The target is a DNA-binding protein with a helix-turn-helix (HTH) domain, and the sequence shown may be only part of the full protein. Its binding site is a largely helical surface near the N-terminus, which an 88-residue minibinder meets mainly with its first and third helices. All structures and outcomes here are model predictions, not experimental results.

Target: MKVQLENLVLHMYKTGIGYSEAVREFEKGFILTVLQGQKGNQVRAAQDLGMHRNTLRRMIHCLQIDIQPIRAVARRRPPQHALLDSPKKTERAL

Starting binder: SNLSPEEEEEARERAERRAIFRSNVMFLGGWFMARKNGEDVPRVLRNKIREAEKLVKSIKSPELRENAREMVKLQREFLEAEIKEAAQ

Folding the sequences together gives this model.
Amino acid sequence: MKVQLENLVLHMYKTGIGYSEAVREFEKGFILTVLQGQKGNQVRAAQDLGMHRNTLRRMIHCLQIDIQPIRAVARRRPPQHALLDSPKKTERAL
Amino acid sequence: SNLSPEEEEEARERAERRAIFRSNVMFLGGWFMARKNGEDVPRVLRNKIREAEKLVKSIKSPELRENAREMVKLQREFLEAEIKEAAQ
Repeated sequence: MKVQLENLVLHMYKTGIGYSEAVREFEKGFILTVLQGQKGNQVRAAQDLGMHRNTLRRMIHCLQIDIQPIRAVARRRPPQHALLDSPKKTERAL
Repeated sequence: SNLSPEEEEEARERAERRAIFRSNVMFLGGWFMARKNGEDVPRVLRNKIREAEKLVKSIKSPELRENAREMVKLQREFLEAEIKEAAQ
């Protein structure tokens, strides 16, 4: 695992984004991961992240994380055996 | 937008770089959380790889698409190593 982990981290460097962007994308990606694992339950996600619920709610807003697709998948559709059917919601400002 | 076509392309490429970076964050984050929570680690990683494959298809810059393909290859190698370690 050590070599494979190092290769992925090196690839993250090769994407060529700046440090401030990398920190923000790390925060966004990690919070999204935990929210997906908790099916949009923000109380449980905050516990996993080791932060207060109000702090998580503020970060979700500041990082422009859209919770609705995560909750919609967990609520409306039973798990499917589909391979790659989870749509990535684009940010659509209307 | 008042951006020139070249400036619009640069903005799209920067967004593509961020998405590639975030795909790896979500892959490694999923691995870490699945291990911590006693989840089915290979299943979690396969799902993350499927999302990364969708990202590859959405990338318009040829160079960044190839960069993202390399990322998916590395994620698959990571998954194979995880499966071998779990079998021990």

Each candidate mutates the current lead, initially the starting binder, and is compared with it. Target residues are marked as such, and all others are the binder's.

How does predicted affinity change with F32I, R35K, K48R and K54A? It holds roughly steady, so the starting binder remains the current lead. On helix 2, R48 hydrogen-bonds to target Q36 just as the lysine does. The other mutated positions have no lasting contact with the target before or after, which probably explains the indifference.

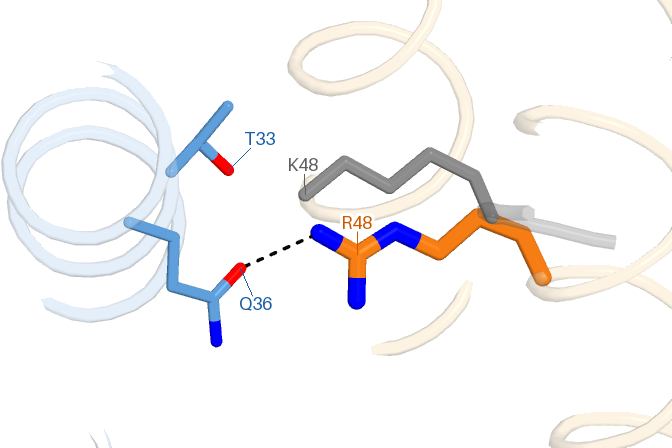
K48R near target T33 and Q36, with the old side chain gray, the new one orange and target residues blue. Here and below, any dashes link polar atoms that lie close in one sampled model; only those that persist from model to model count as bonds in the text.

Do M33F and K54A leave predicted binding better or worse? Better, and this candidate becomes the current lead. M33, on helix 1, rests against target V34, while the broader phenylalanine ring also reaches target F30. Covering more of this hydrophobic patch is the likely benefit, since position 54 stays away from the target, though M33F is not tested alone.

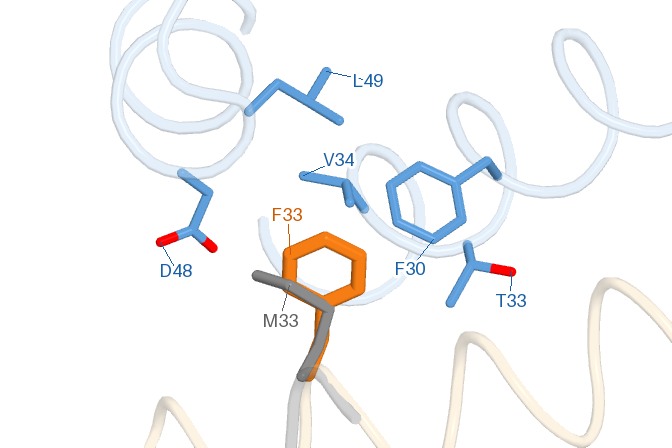
M33F with target F30, T33, V34, D48 and L49.

Would N24T, G29N, G30A and L74S likely compromise the binder's hold? Yes, the predicted loss is large. L74, on helix 3, lies across target N7, L8 and H11. The small, polar serine keeps target L8 and hydrogen-bonds to target H11, but gives up target N7. T24 and the unchanged N67 both lose their hydrogen bonding to that histidine. This disruption plausibly outweighs N29's new contact with target F30.

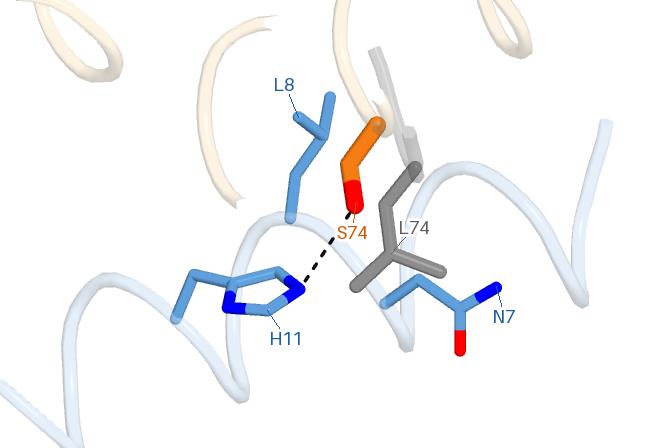
L74S with target N7, L8 and H11.

If we introduce R17E, R22E, F33V and L74I, should we expect improvement? No, expect a steep decline. E17 loses the arginine's hydrogen bond to the backbone of target T15. At position 22, the salt bridge to target E25 disappears, as might be expected when a positive charge turns negative. V33 no longer reaches target F30. I74 keeps the leucine's partners, so the visible damage lies mostly on helix 1.

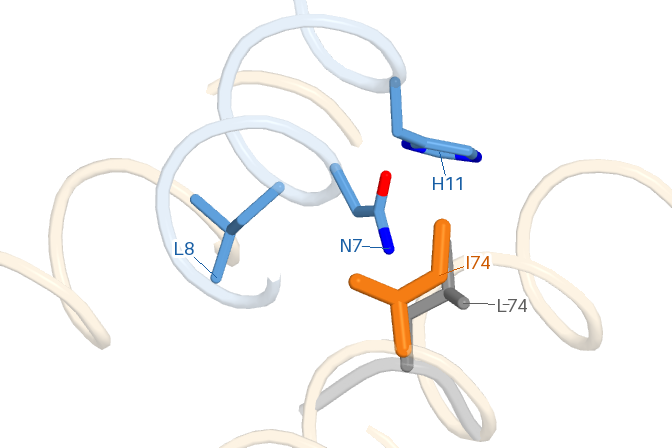
L74I with target N7, L8 and H11.

Do N24H, M26E, G29A and E85V reduce predicted affinity? No, they raise it, and all are carried into the current lead. H24 preserves the hydrogen bond to target H11 and contact with target M12, and adds target L8. A29 settles against target F30 and T33, where glycine only grazes the threonine, and alanine generally favors a helix too. These gains may offset E26's loss of target L32 and V85's loss of a hydrogen bond to the backbone of target M1.

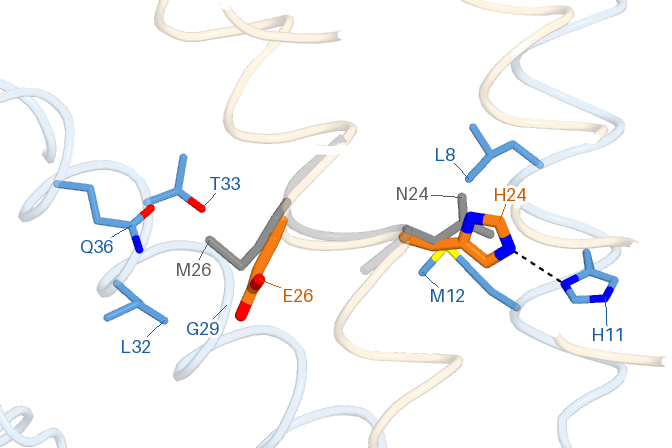
N24H and M26E with target L8, H11, M12, G29 and L32.

What happens to predicted affinity with A15I, R22M, E26N and N67D? It falls sharply. Uncharged M22 touches target E25 but cannot form the arginine's salt bridge, and N26 drifts off target G29. D67 retains only backbone hydrogen bonding to target H11. Hydrogen bonds from R17 and K48 also vanish, so the cost seems spread over several polar contacts.

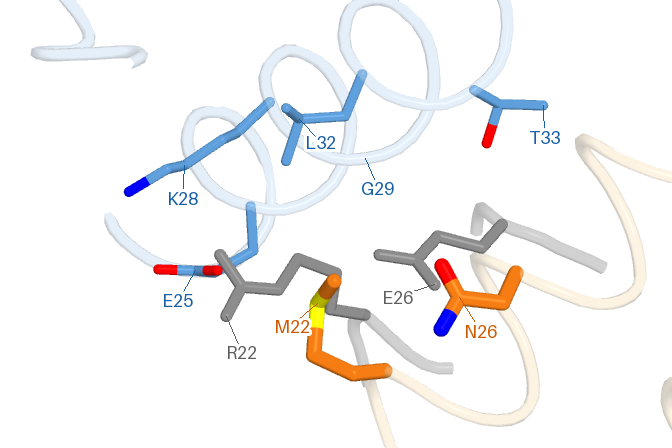
R22M and E26N with target E25, K28 and G29.

Is binding predicted to be better or worse with A15M, E70M, L74Y and F78I? Worse. F78, on helix 3, spans target M1, Q4, L5 and L8, whereas the smaller isoleucine misses target M1 and L5. Y74 picks up target L8 and M70 stays on target H11, but apparently neither makes up for the missing ring.

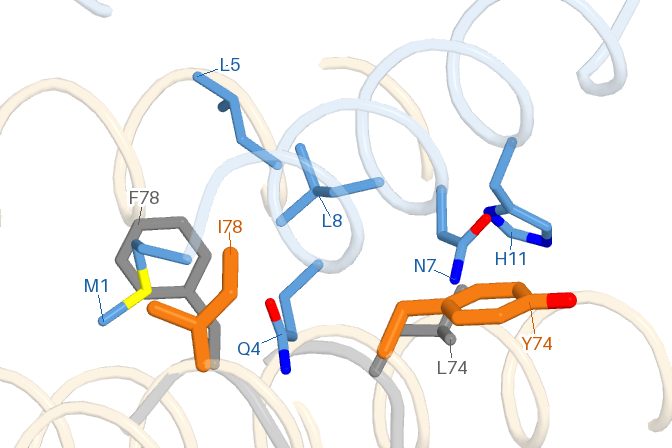
F78I and L74Y with target M1, Q4, L5, N7, L8 and H11.

Are F21S, H24I, V25L and E26L likely to loosen the binder's grip? Yes, the modelled grip is far weaker. F21 sits among target M12, I17, A22 and E25, and serine retains only target M12, probably leaving hydrophobic surface unfilled. I24 cannot hydrogen-bond to target H11, L25 shifts away from target G29 and F30, and R18 loses its salt bridge to target E25.

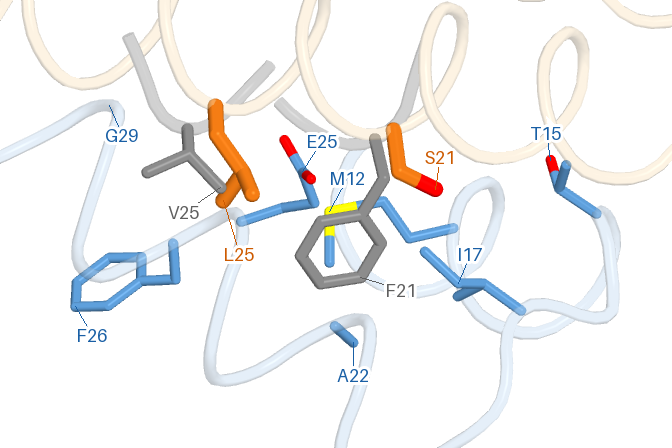
V25L and F21S with target M12, I17, A22, E25, F26 and G29.

Should we expect A29R, N67D, E77K and E82K to improve the binder? No, expect a major decline. The binder cannot be placed reliably on the target, so there are no new contacts to explain the result. One suspect is A29R, which puts a long, charged side chain where a methyl group meets target F30 and T33.

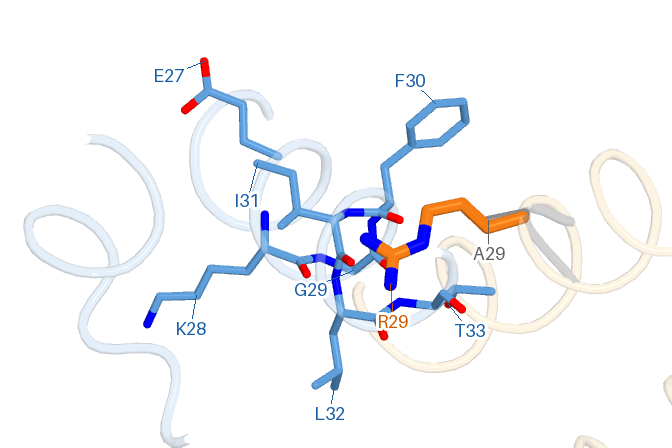
A29R near target G29, F30 and T33, with the variant superposed on the earlier design's pose.

Do H24N, G30A, F33M and N67S lower computed affinity? Yes, they lower it. N24 stays on target M12 but loses target L8 and the hydrogen bond to target H11. M33 keeps target V34 and D48 but lets go of target F30. S67 preserves the asparagine's hydrogen bonding and A30 changes little, so the rings removed from positions 24 and 33 are the likelier explanation.

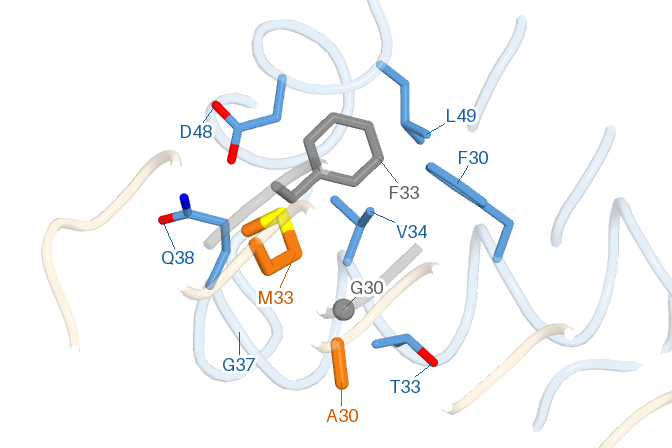
F33M and G30A with target F30, T33, V34 and D48.

How does predicted affinity respond to A11L, E26M, N67S and K73R? It rises, and this candidate becomes the current lead. The contacts do not show why. L11 and R73 stay clear of the target, S67 hydrogen-bonds to target H11 as before, and the restored M26 touches target G29 as the glutamate does. An uncharged side chain may simply sit more comfortably there.

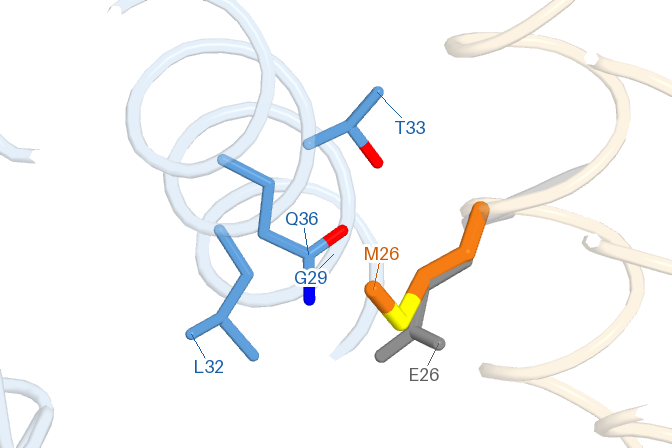
E26M with target G29, L32, T33 and Q36.

Do L74M and E82N make modelled binding better or worse? Neither; it looks about equal, and the current lead stays. M74 keeps target N7 and H11 and adds target L8, while N82 touches target M1 as the glutamate does. Flexible, hydrophobic methionine seems a reasonable substitute for leucine here.

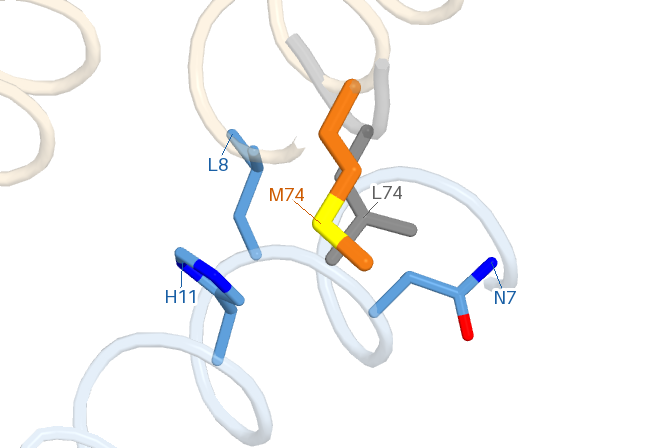
L74M with target N7, L8 and H11.

Would R17K, F21Y, H24M and M71H be expected to weaken the binder's hold? Yes, severely. Y21 keeps the phenylalanine's partners and adds target F26, although its hydroxyl may be costly to bury. M24 lies against target H11, M12 and T15 but gives up the hydrogen bond to the histidine. S67 loses one there too, and I20 leaves target T15. Extra packing apparently does not compensate.

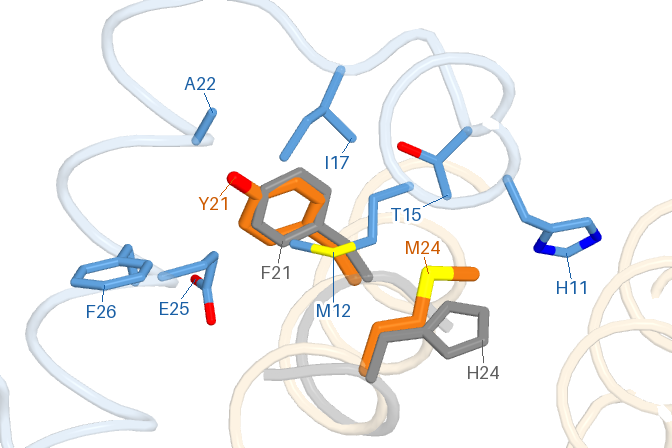
F21Y and H24M with target H11, M12, I17, A22, E25 and F26.

With I20F, H24N, M71L and F78L, is improvement expected? No, a large decline is. L78 keeps target M1 and Q4 but falls short of target L5 and L8, again suggesting that this spot needs the ring's reach. F20 loses the isoleucine's contact with target T15, and N24 drops the hydrogen bond to target H11. L71 gains closer contact with target H11 and M12, apparently too little in exchange.

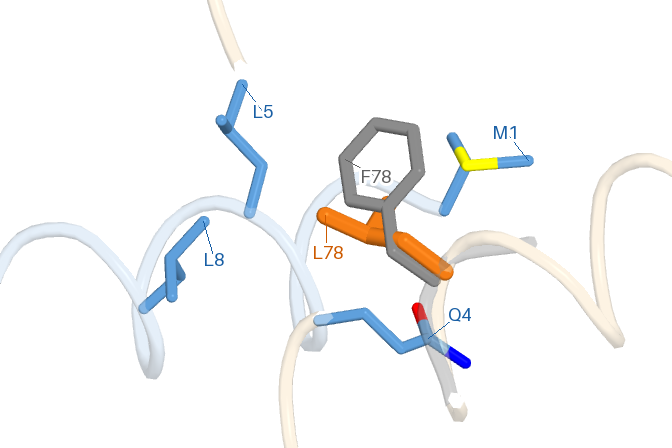
F78L with target M1, Q4, L5 and L8.

Do A29F and L74I reduce predicted affinity? Yes, they reduce it. F29 adds target F26 and G29 to the alanine's partners, but R22 and V25 lose target G29, and R18 loses its salt bridge to target E25. The ring may be displacing helix 1 from a close fit. I74 also trades target N7 for L8, so either mutation could contribute.

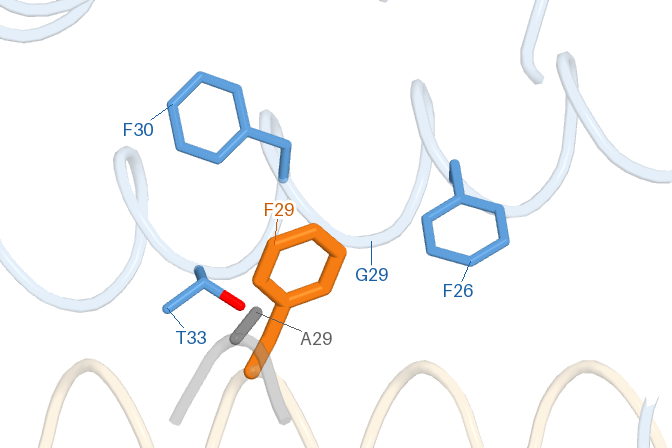
A29F with target F26, G29, F30 and T33.

What change in predicted affinity follows F33L, L74A, E77D and F78K? A large fall. A74 is too short to reach target N7 or H11, and K78 merely brushes target Q4, its charge presumably ill suited to the nearby leucines. F27 and L28 also lose target L8 and L5, respectively. Farther along, L33 keeps only target V34, so hydrophobic contact shrinks at both ends of the site.

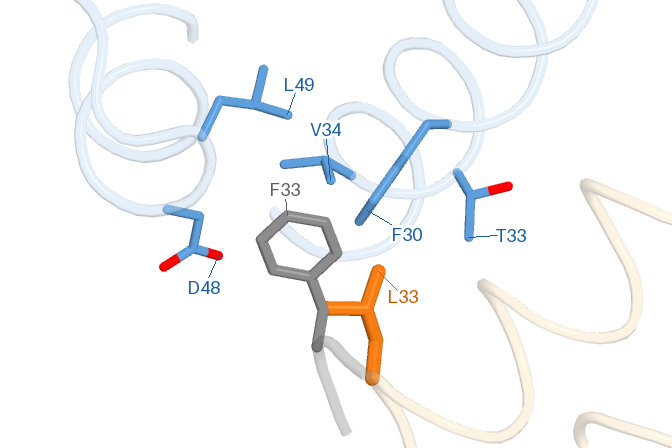
F33L with target F30, T33, V34, D48 and L49.

Do R18G, F27M, M71K and A81S leave computed binding better or worse? Much worse. R18 forms salt bridges with target E21 and E25, which glycine cannot replace, and glycine may also destabilize helix 1. M27 loses target L8, and S81 loses target M1. K71 reaches target H11 and T15, but H24 and the backbone of S67 lose hydrogen bonds to that histidine.

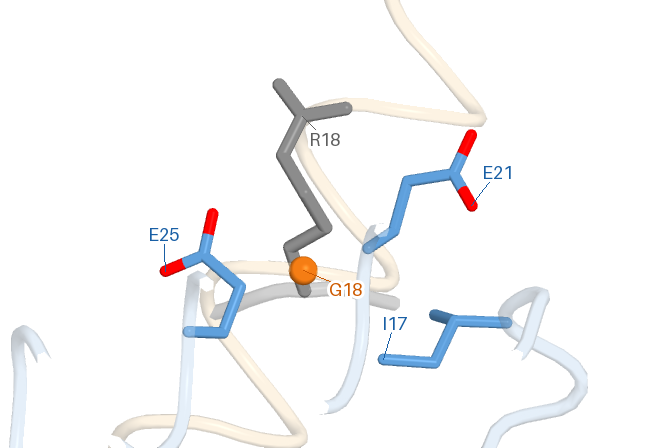
R18G with target I17, E21 and E25.

Would R14Q, R18E, R22K and F33L likely compromise the hold on the target? Yes, it is predicted to weaken greatly. The salt bridges to target E21 and E25 all disappear, and E18 places a negative charge beside target E25, where repulsion is likely. K22 remains positive yet scarcely reaches that glutamate. L33 also loses target F30 and D48, so charge need not be the whole explanation.

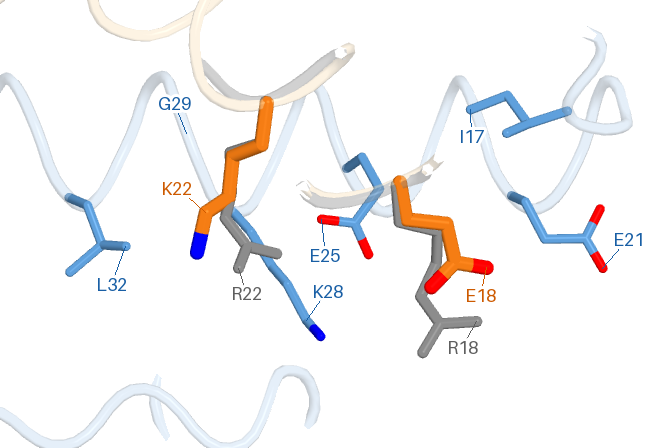
R22K and R18E with target E21, E25, K28 and G29, with the old binder superposed on the new pose.

The best design overall is the candidate that adds A11L, E26M, N67S and K73R. Relative to the start, it carries A11L, N24H, G29A, M33F, K54A, N67S, K73R and E85V, with position 26 back to methionine. It is predicted to bind far better than the starting binder, with a confidently modelled interface.

Final binder: SNLSPEEEEELRERAERRAIFRSHVMFLAGWFFARKNGEDVPRVLRNKIREAEALVKSIKSPELRESAREMVRLQREFLEAEIKVAAQ

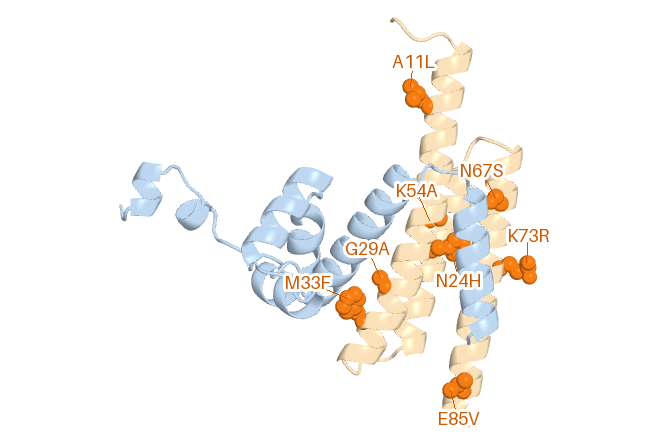
The whole final complex, with the target pale blue, the binder pale orange and side chains that differ from the start as orange spheres.

Because mutations come in groups, preferences at single positions are inferences. The predictions favor phenylalanine at three hydrophobic spots: F21 against target M12, I17 and A22, F33 against target F30 and V34, and F78 against target M1, L5 and L8. I20, V25, F27 and L28 supply the surrounding packing. Position 29 seems to suit a small alanine, and position 74 a leucine or methionine.

Among polar contacts, the predictions favor arginines at 14, 18 and 22 facing target E21 and E25, and histidine at 24 and serine or asparagine at 67 hydrogen-bonding to target H11. In the final design, K36 and N37 also engage target D48, and K48 engages target Q36. They disfavor shrinking the aromatic side chains, crowding position 29, placing a very small residue at 74, giving up hydrogen bonds to target H11, and setting acidic residues opposite the target's glutamates.